User: How can a small helical binder cover a patch of greasy side chains while also suiting the polar groups around it? That is the problem posed by this site on an Hpt domain-containing protein from Flavobacteriaceae.

Target: MVKNDCFSSEIVDLSFLNEHLSFDMEQYSQMISLFLDQSKEKMVELKENVENEDFPAIKATAHFLKSSFTIMGLKSNYLLVEMETESLNGKDIEKINDLFDRVEDNYSKSIDEYKKILAAI

Starting minibinder, 70 residues: NELLAEIRALYEYVEKNVRSRLLRRILEKFGRYFERIEEEEDEELDEEEEALLDFAYGFLEDLKREIESQ

Folding the sequences together gives this model.
Amino acid sequence: MVKNDCFSSEIVDLSFLNEHLSFDMEQYSQMISLFLDQSKEKMVELKENVENEDFPAIKATAHFLKSSFTIMGLKSNYLLVEMETESLNGKDIEKINDLFDRVEDNYSKSIDEYKKILAAI
Amino acid sequence: NELLAEIRALYEYVEKNVRSRLLRRILEKFGRYFERIEEEEDEELDEEEEALLDFAYGFLEDLKREIESQ
Repeated sequence: MVKNDCFSSEIVDLSFLNEHLSFDMEQYSQMISLFLDQSKEKMVELKENVENEDFPAIKATAHFLKSSFTIMGLKSNYLLVEMETESLNGKDIEKINDLFDRVEDNYSKSIDEYKKILAAI
Repeated sequence: NELLAEIRALYEYVEKNVRSRLLRRILEKFGRYFERIEEEEDEELDEEEEALLDFAYGFLEDLKREIESQ
């Protein structure tokens, strides 16, 4: 049984974080837990910013989540890049809402995958 | 690099005050990464390096908040 294979899936890939920081299993468990707490708060914030059409806030929160998703290996980070870009340029709220819905869907699936990883530790 | 200076100050505060051995070991790995970035004379950070620094900053701020709430 290879532990690194347990951390890679179609939705979540922790190889980037492992390459740069080389955490052990207990450290990964702590990092995953902190990420889940932090990202949950930020996803609620992003949803509110989209509902309020607060483009500067959308940009800032999407940028933060983009960095977090990139490091923690969520493969939907490109959607956050598109949200950030749209909030600066076209400000097409219908497009931003569609992008957010897709991010939220991937995020929900990623939470389930991270919970499986935590249970296997 | 102004982001690194902010991270360094925050890191030193958190490292001195964290009580968890697990968190301290995690911080040591971040610390070695920061030292490696500081020792490189590369004036340009790539996107992955910037993302890791942004992530580390947020992580350290969360820990600071936890420390101050105790």

Advisor: It needs to pair nonpolar surfaces closely and offer hydrogen bonds at the edges. In the starting model, the binder's second helix lays Ile26 and Phe30 against target Phe23 and Met31. Its third helix brings Ala51, Leu52 and Phe55 around target Ile71, while binder Asp54 and Asp62 hydrogen-bond to target Ser67 and Gln38, respectively. All structures and outcomes here are computed rather than measured, with each effect drawn from a comparison of predicted interfaces.

User: What happens when binder Ile26 is changed to Pro?

Advisor: The mutant ranks worse than the starting design. In the second helix, Ile26 rests against target Phe23, Gln27, Gln30 and Met31, but with proline the binder cannot be placed reliably. Proline lacks the backbone NH that helical hydrogen bonding needs, so it may distort the helix as well as remove packing surface.

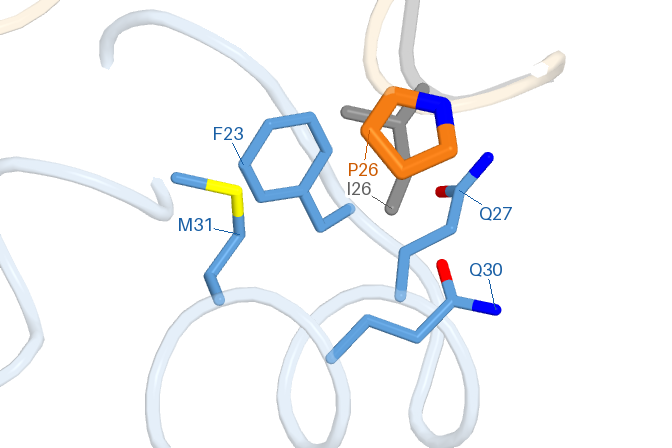
Binder Ile26 to Pro beside target Phe23, Gln27, Gln30 and Met31, with the old side chain gray, the new one orange and target residues blue. The close-ups each come from a single predicted structure, whose polar contacts are dashed; the description keeps to bonds found in a majority of the models.

User: And Phe55 to Glu, in the binder's third helix?

Advisor: This edit is computed to be unfavorable, so the starting design remains the current lead. The ring sits among target Met31, Ser68, Ile71 and Met72, whereas the mutant's position on the target is uncertain. Burying a carboxylate in such mostly nonpolar surroundings probably costs it water without supplying a countercharge.

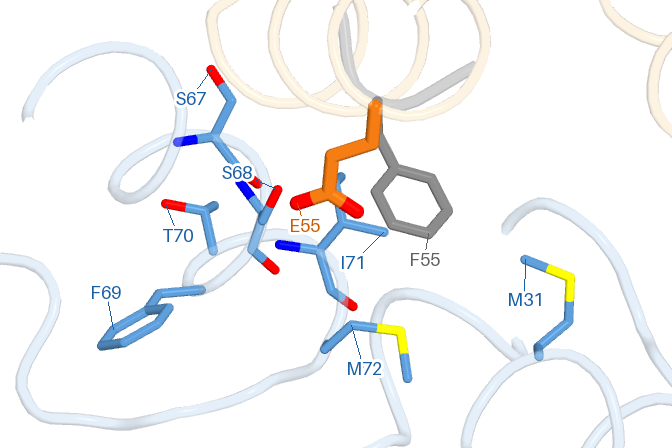
Binder Phe55 to Glu, laid onto the earlier design's pose, near target Met31, Ser68, Ile71 and Met72.

User: What about Phe59 to Val, one turn along that helix?

Advisor: The modelled interface improves, and this mutant becomes the current lead. Phe59 lies against target Met31 and Leu34, while valine only grazes those residues and Gln38. The contacts alone do not explain the gain, though the ring may be too bulky for the helix to settle comfortably.

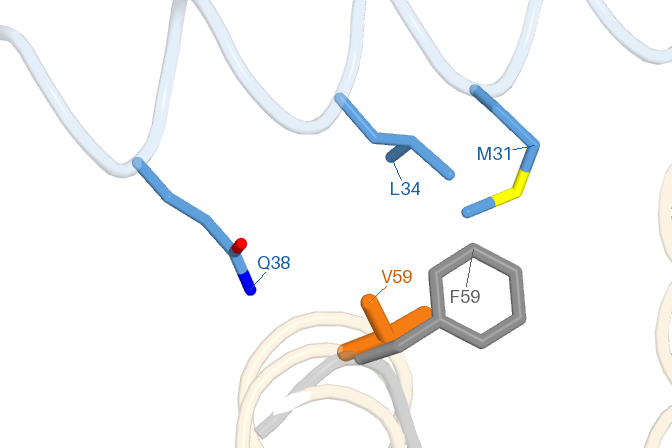
Binder Phe59 to Val with target Met31, Leu34 and Gln38.

User: How does binder Ala51 to Val fare?

Advisor: It is predicted to bind worse than the current lead and is dropped. Both side chains meet target Ser67, Thr70 and Ile71, but neighboring binder Leu52 trades its contact with target Phe16 for one with His20. Valine branches right beside the backbone, which suits helices poorly and may nudge the local packing out of place.

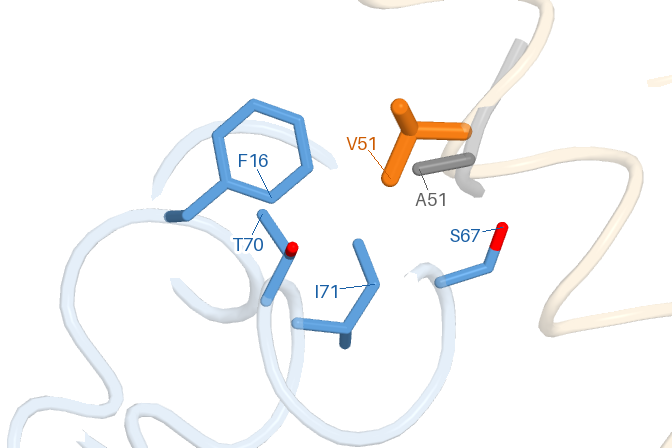
Binder Ala51 to Val with target Phe16, Ser67, Thr70 and Ile71.

User: What does changing that neighbor, Leu52, to Phe do?

Advisor: The mutant ranks far better, and Phe52 joins Val59 in the current lead. Leucine and phenylalanine touch the same target residues, Phe16, Leu21 and Ile71, while binder Tyr33 shifts from target Leu21 to Phe16. The broader ring plausibly fills this hydrophobic patch more completely and gives target Phe16 an aromatic partner.

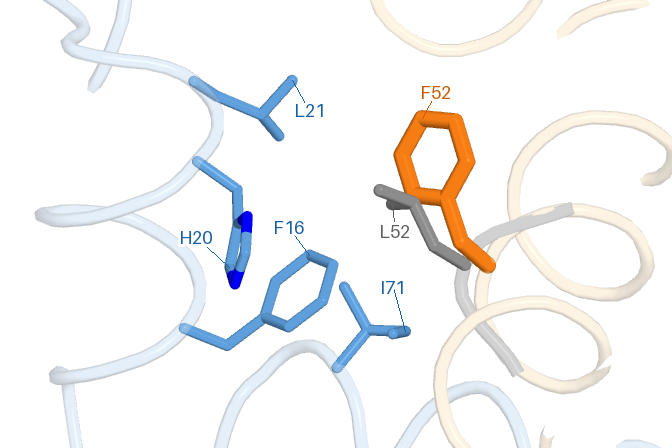
Binder Leu52 to Phe with target Phe16, His20, Leu21 and Ile71.

User: And Leu22 to Thr, in the binder's second helix?

Advisor: The edit is computed to be favorable and is carried forward. Threonine keeps leucine's contacts with target Glu26, Gln27 and Gln30 and adds a hydrogen bond to that glutamate. This stretch of the target is polar, so the hydroxyl, the smaller size or both could help.

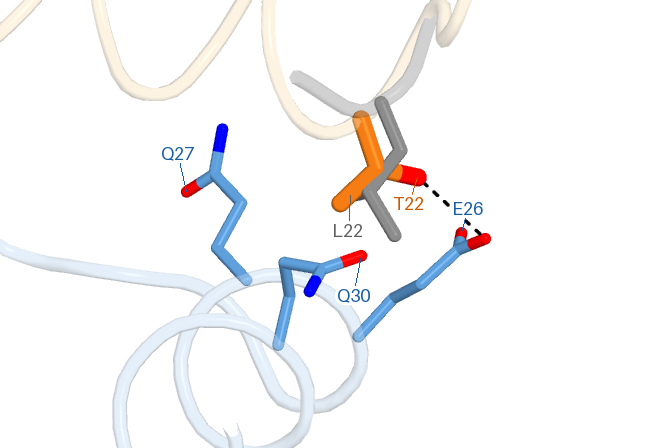
Binder Leu22 to Thr with target Glu26, Gln27 and Gln30.

User: What comes of binder Arg36 to Lys?

Advisor: It ranks about the same, so the current lead keeps arginine. From the second helix, Arg36 hydrogen-bonds to target His20, which lysine only brushes. That bond seems to contribute little, perhaps because water can take its place.

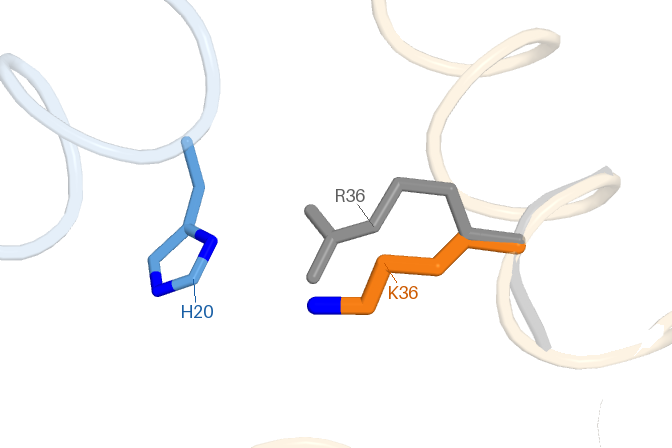
Binder Arg36 to Lys with target His20.

User: And the same exchange earlier in that helix, Arg24 to Lys?

Advisor: Predicted binding is essentially unchanged, and the edit is not kept. Neither side chain has a lasting contact with the target. Both are positive and comfortable in helices, so the interface probably has little to respond to.

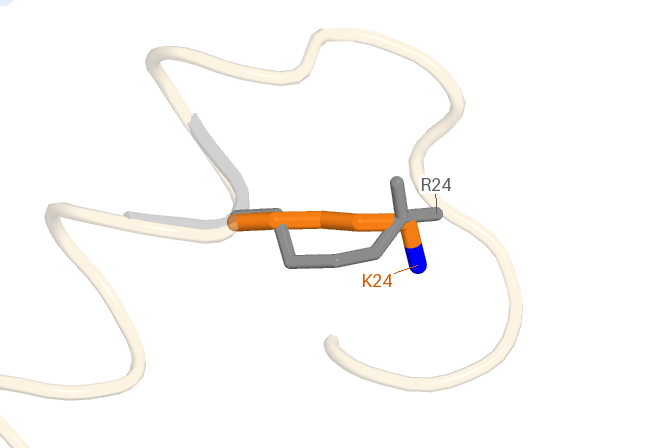
Binder Arg24 to Lys, with no target residue near enough to be drawn.

User: What is the effect of binder Ile26 to Tyr?

Advisor: This mutant ranks far worse. In the current lead, isoleucine nestles against target Phe23, Gln27 and Gln30, and with tyrosine no dependable arrangement of the complex emerges. The long phenolic side chain may simply not fit. Together with the proline result, this suggests a need for a moderately sized hydrophobic residue that keeps the helix intact.

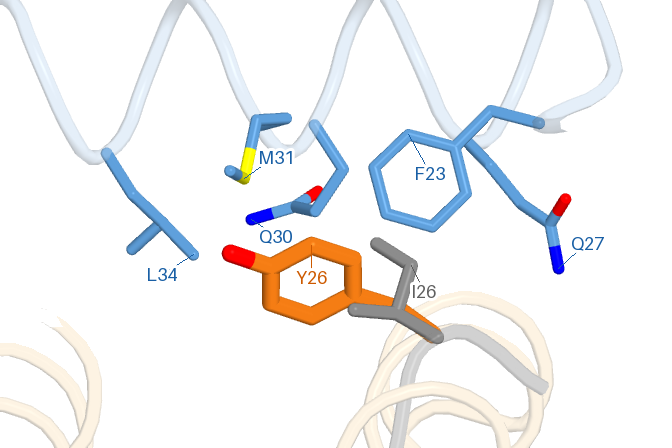
Binder Ile26 to Tyr with target Phe23, Gln27, Gln30, Met31 and Leu34.

User: How about Arg65 to Ala, in the binder's third helix?

Advisor: The edit is computed to be neutral, and Arg65 stays. Neither residue engages the target steadily, which may be why removing a long, charged side chain makes so little difference.

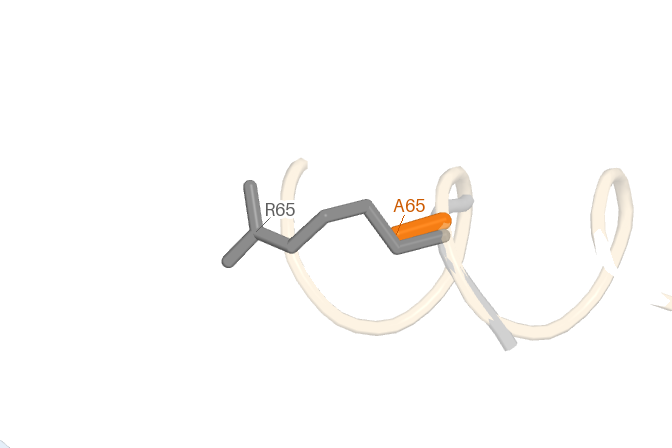
Binder Arg65 to Ala, with no target residue within drawing range.

User: What if binder Phe52 is changed to Lys?

Advisor: Binding is predicted to be far worse. The ring is surrounded by target Phe16, Leu21 and Ile71, whereas the lysine mutant has no trustworthy placement. Those nonpolar side chains offer little to replace the water around an ammonium group, so charge is a likely cause, along with the loss of the ring.

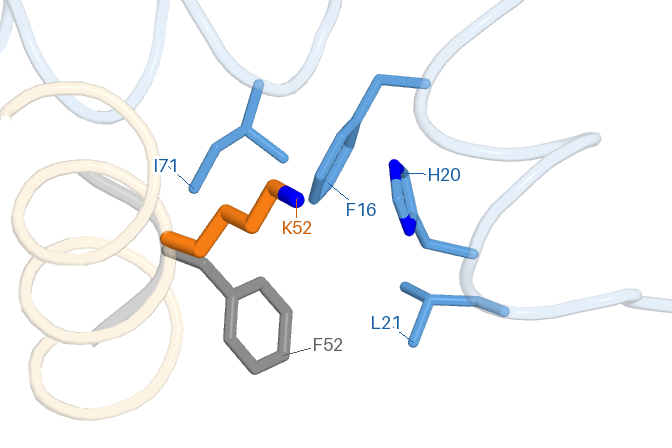
Binder Phe52 to Lys with target Phe16, His20, Leu21 and Ile71.

User: And binder Phe52 to Pro?

Advisor: The modelled interface deteriorates sharply, so Phe52 remains. Proline still touches target Phe16 and Ile71 but no longer reaches Leu21. Elsewhere, binder Tyr33 loses target His20, and binder Phe55 exchanges target Met72 for Phe35. Proline probably leaves the patch underfilled and disturbs the helix that presents Phe55.

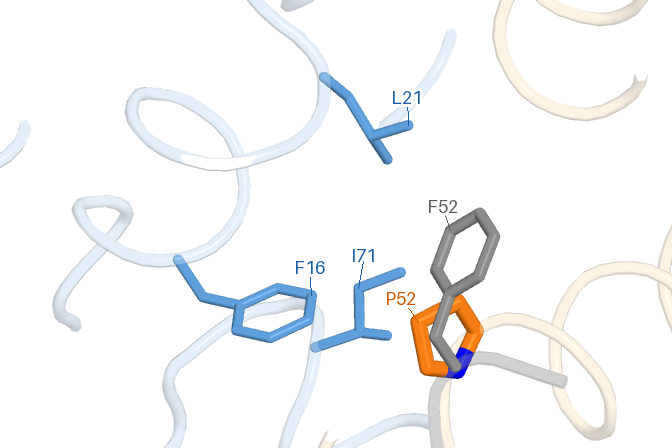
Binder Phe52 to Pro with target Phe16, Leu21 and Ile71.

User: Where does binder Val59 to Ala land?

Advisor: It ranks worse than the current lead and is set aside. Valine now rests on target Met31, while alanine loses that contact and only skims target Gln38. Since valine also outranks phenylalanine here, the position appears to prefer an intermediate size.

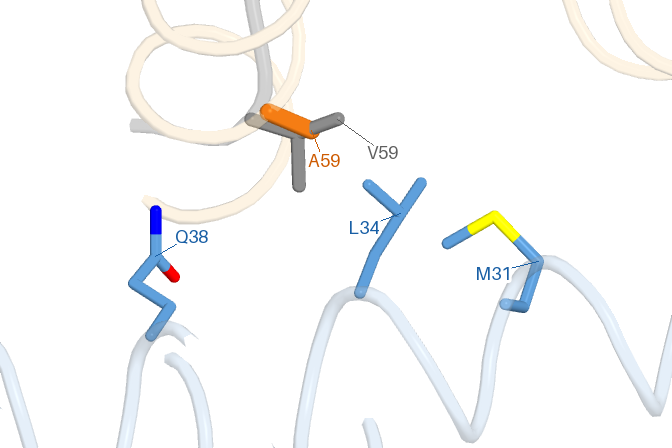
Binder Val59 to Ala with target Met31, Leu34 and Gln38.

User: What does binder Ala51 to Met do?

Advisor: The ranking hardly moves, and alanine is retained. Methionine keeps the contacts with target Ser67 and Thr70 but reaches Lys66 in place of Ile71. Size alone therefore seems not to explain valine's result here, as a flexible chain with no branch may find room that valine cannot.

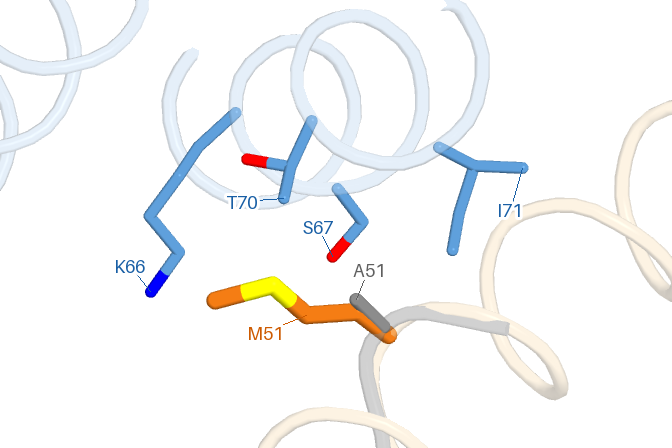
Binder Ala51 to Met with target Lys66, Ser67, Thr70 and Ile71.

User: And Arg25 to Ser, in the binder's second helix?

Advisor: The mutant is predicted to bind about as well, leaving the current lead in place. Arg25 forms a salt bridge with target Asp24 in the starting model, but by now it makes only glancing contact with target Asp24 and Gln27. Serine hydrogen-bonds to that glutamine, apparently trading one minor interaction for another.

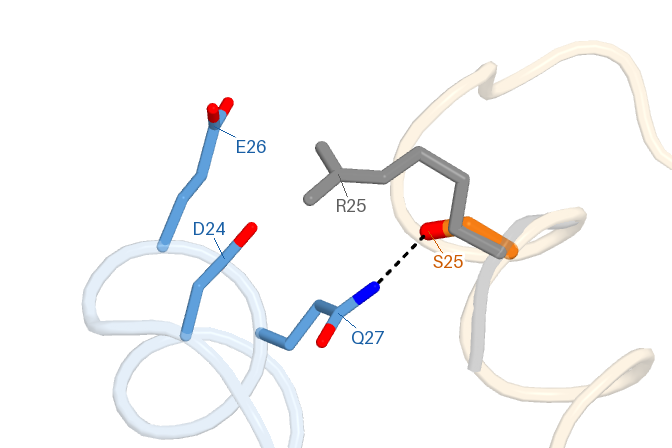
Binder Arg25 to Ser with target Asp24, Glu26 and Gln27.

User: How does binder Thr22 to Val compare?

Advisor: The modelled interface holds steady, and Thr22 stays. Valine has nearly the same shape and still meets target Glu26, Gln27 and Gln30, but it cannot form the hydrogen bond. This suggests that threonine's advantage over leucine owes more to its compact shape than to its hydroxyl.

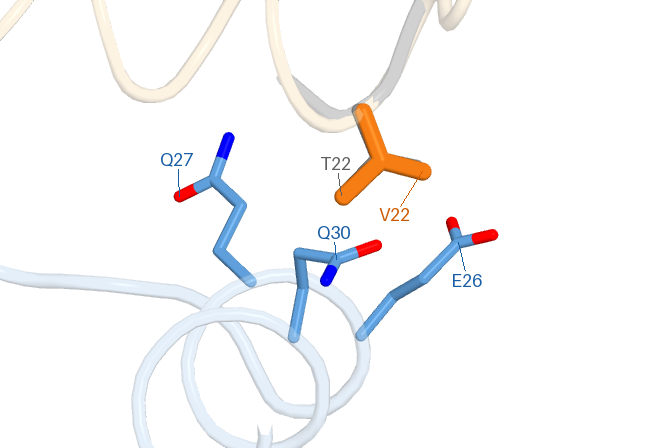
Binder Thr22 to Val with target Glu26, Gln27 and Gln30.

User: What about binder Ala51 to Ser?

Advisor: It ranks about level with the current lead and is not adopted. Like alanine, serine sits against target Ser67, Thr70 and Ile71, a partly polar surface that can presumably accommodate a small hydroxyl. Of the replacements tried here, only valine branches beside the backbone, and only valine ranks worse.

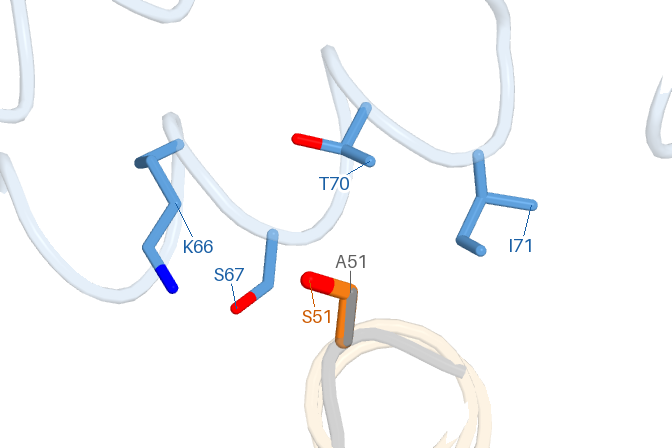
Binder Ala51 to Ser with target Lys66, Ser67, Thr70 and Ile71.

User: Which design comes out best overall?

Advisor: The one combining Phe59 to Val, Leu52 to Phe and Leu22 to Thr. It ranks far better than the starting design, and its interface is predicted with confidence.

Final minibinder: NELLAEIRALYEYVEKNVRSRTLRRILEKFGRYFERIEEEEDEELDEEEEAFLDFAYGVLEDLKREIESQ

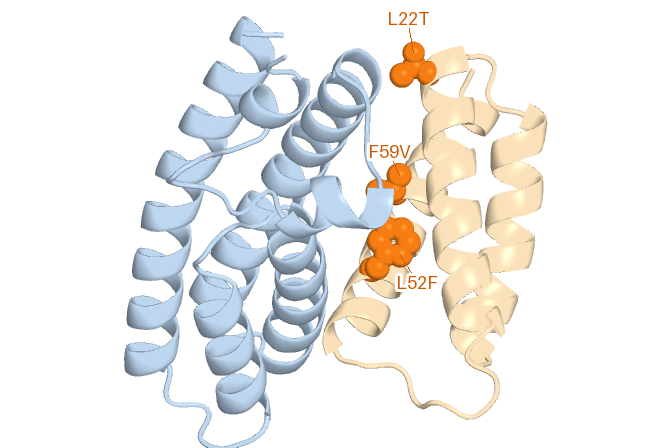
The whole final complex, with the target pale blue, the binder pale orange and the side chains that differ from the start as orange spheres.

User: So what does this target want from a binder?

Advisor: The predictions favor a closely fitted hydrophobic center presented by two helices. Binder position 52 does best with an aromatic ring against target Phe16, Leu21 and Ile71. Phenylalanine is also favored over glutamate at binder position 55, beside target Met31, Ile71 and Met72. Around these rings, the preferred binder side chains are more compact: Ile26 against target Phe23, Val59 against target Met31, and threonine or valine at position 22 against target Glu26, Gln27 and Gln30. Binder position 51 accepts alanine, serine or methionine.

Polar groups complete the modelled rim. Binder Lys29 hydrogen-bonds to target Gln27 and the Ser22 backbone, binder Asp54 to target His63 and Ser67, and binder Asp62 and the Gly58 backbone to target Gln38, though no edit tests their importance. The edits at binder positions 24, 25, 36 and 65 make little difference, even where a hydrogen bond is gained or lost.

On the binder, the predictions argue against lysine at 52 or glutamate at 55, proline at 26 or 52, tyrosine at 26, valine at 51, and side chains as large as phenylalanine or as small as alanine at 59. They favor keeping the helices intact and the center uncharged, with each side chain sized to the surface it meets.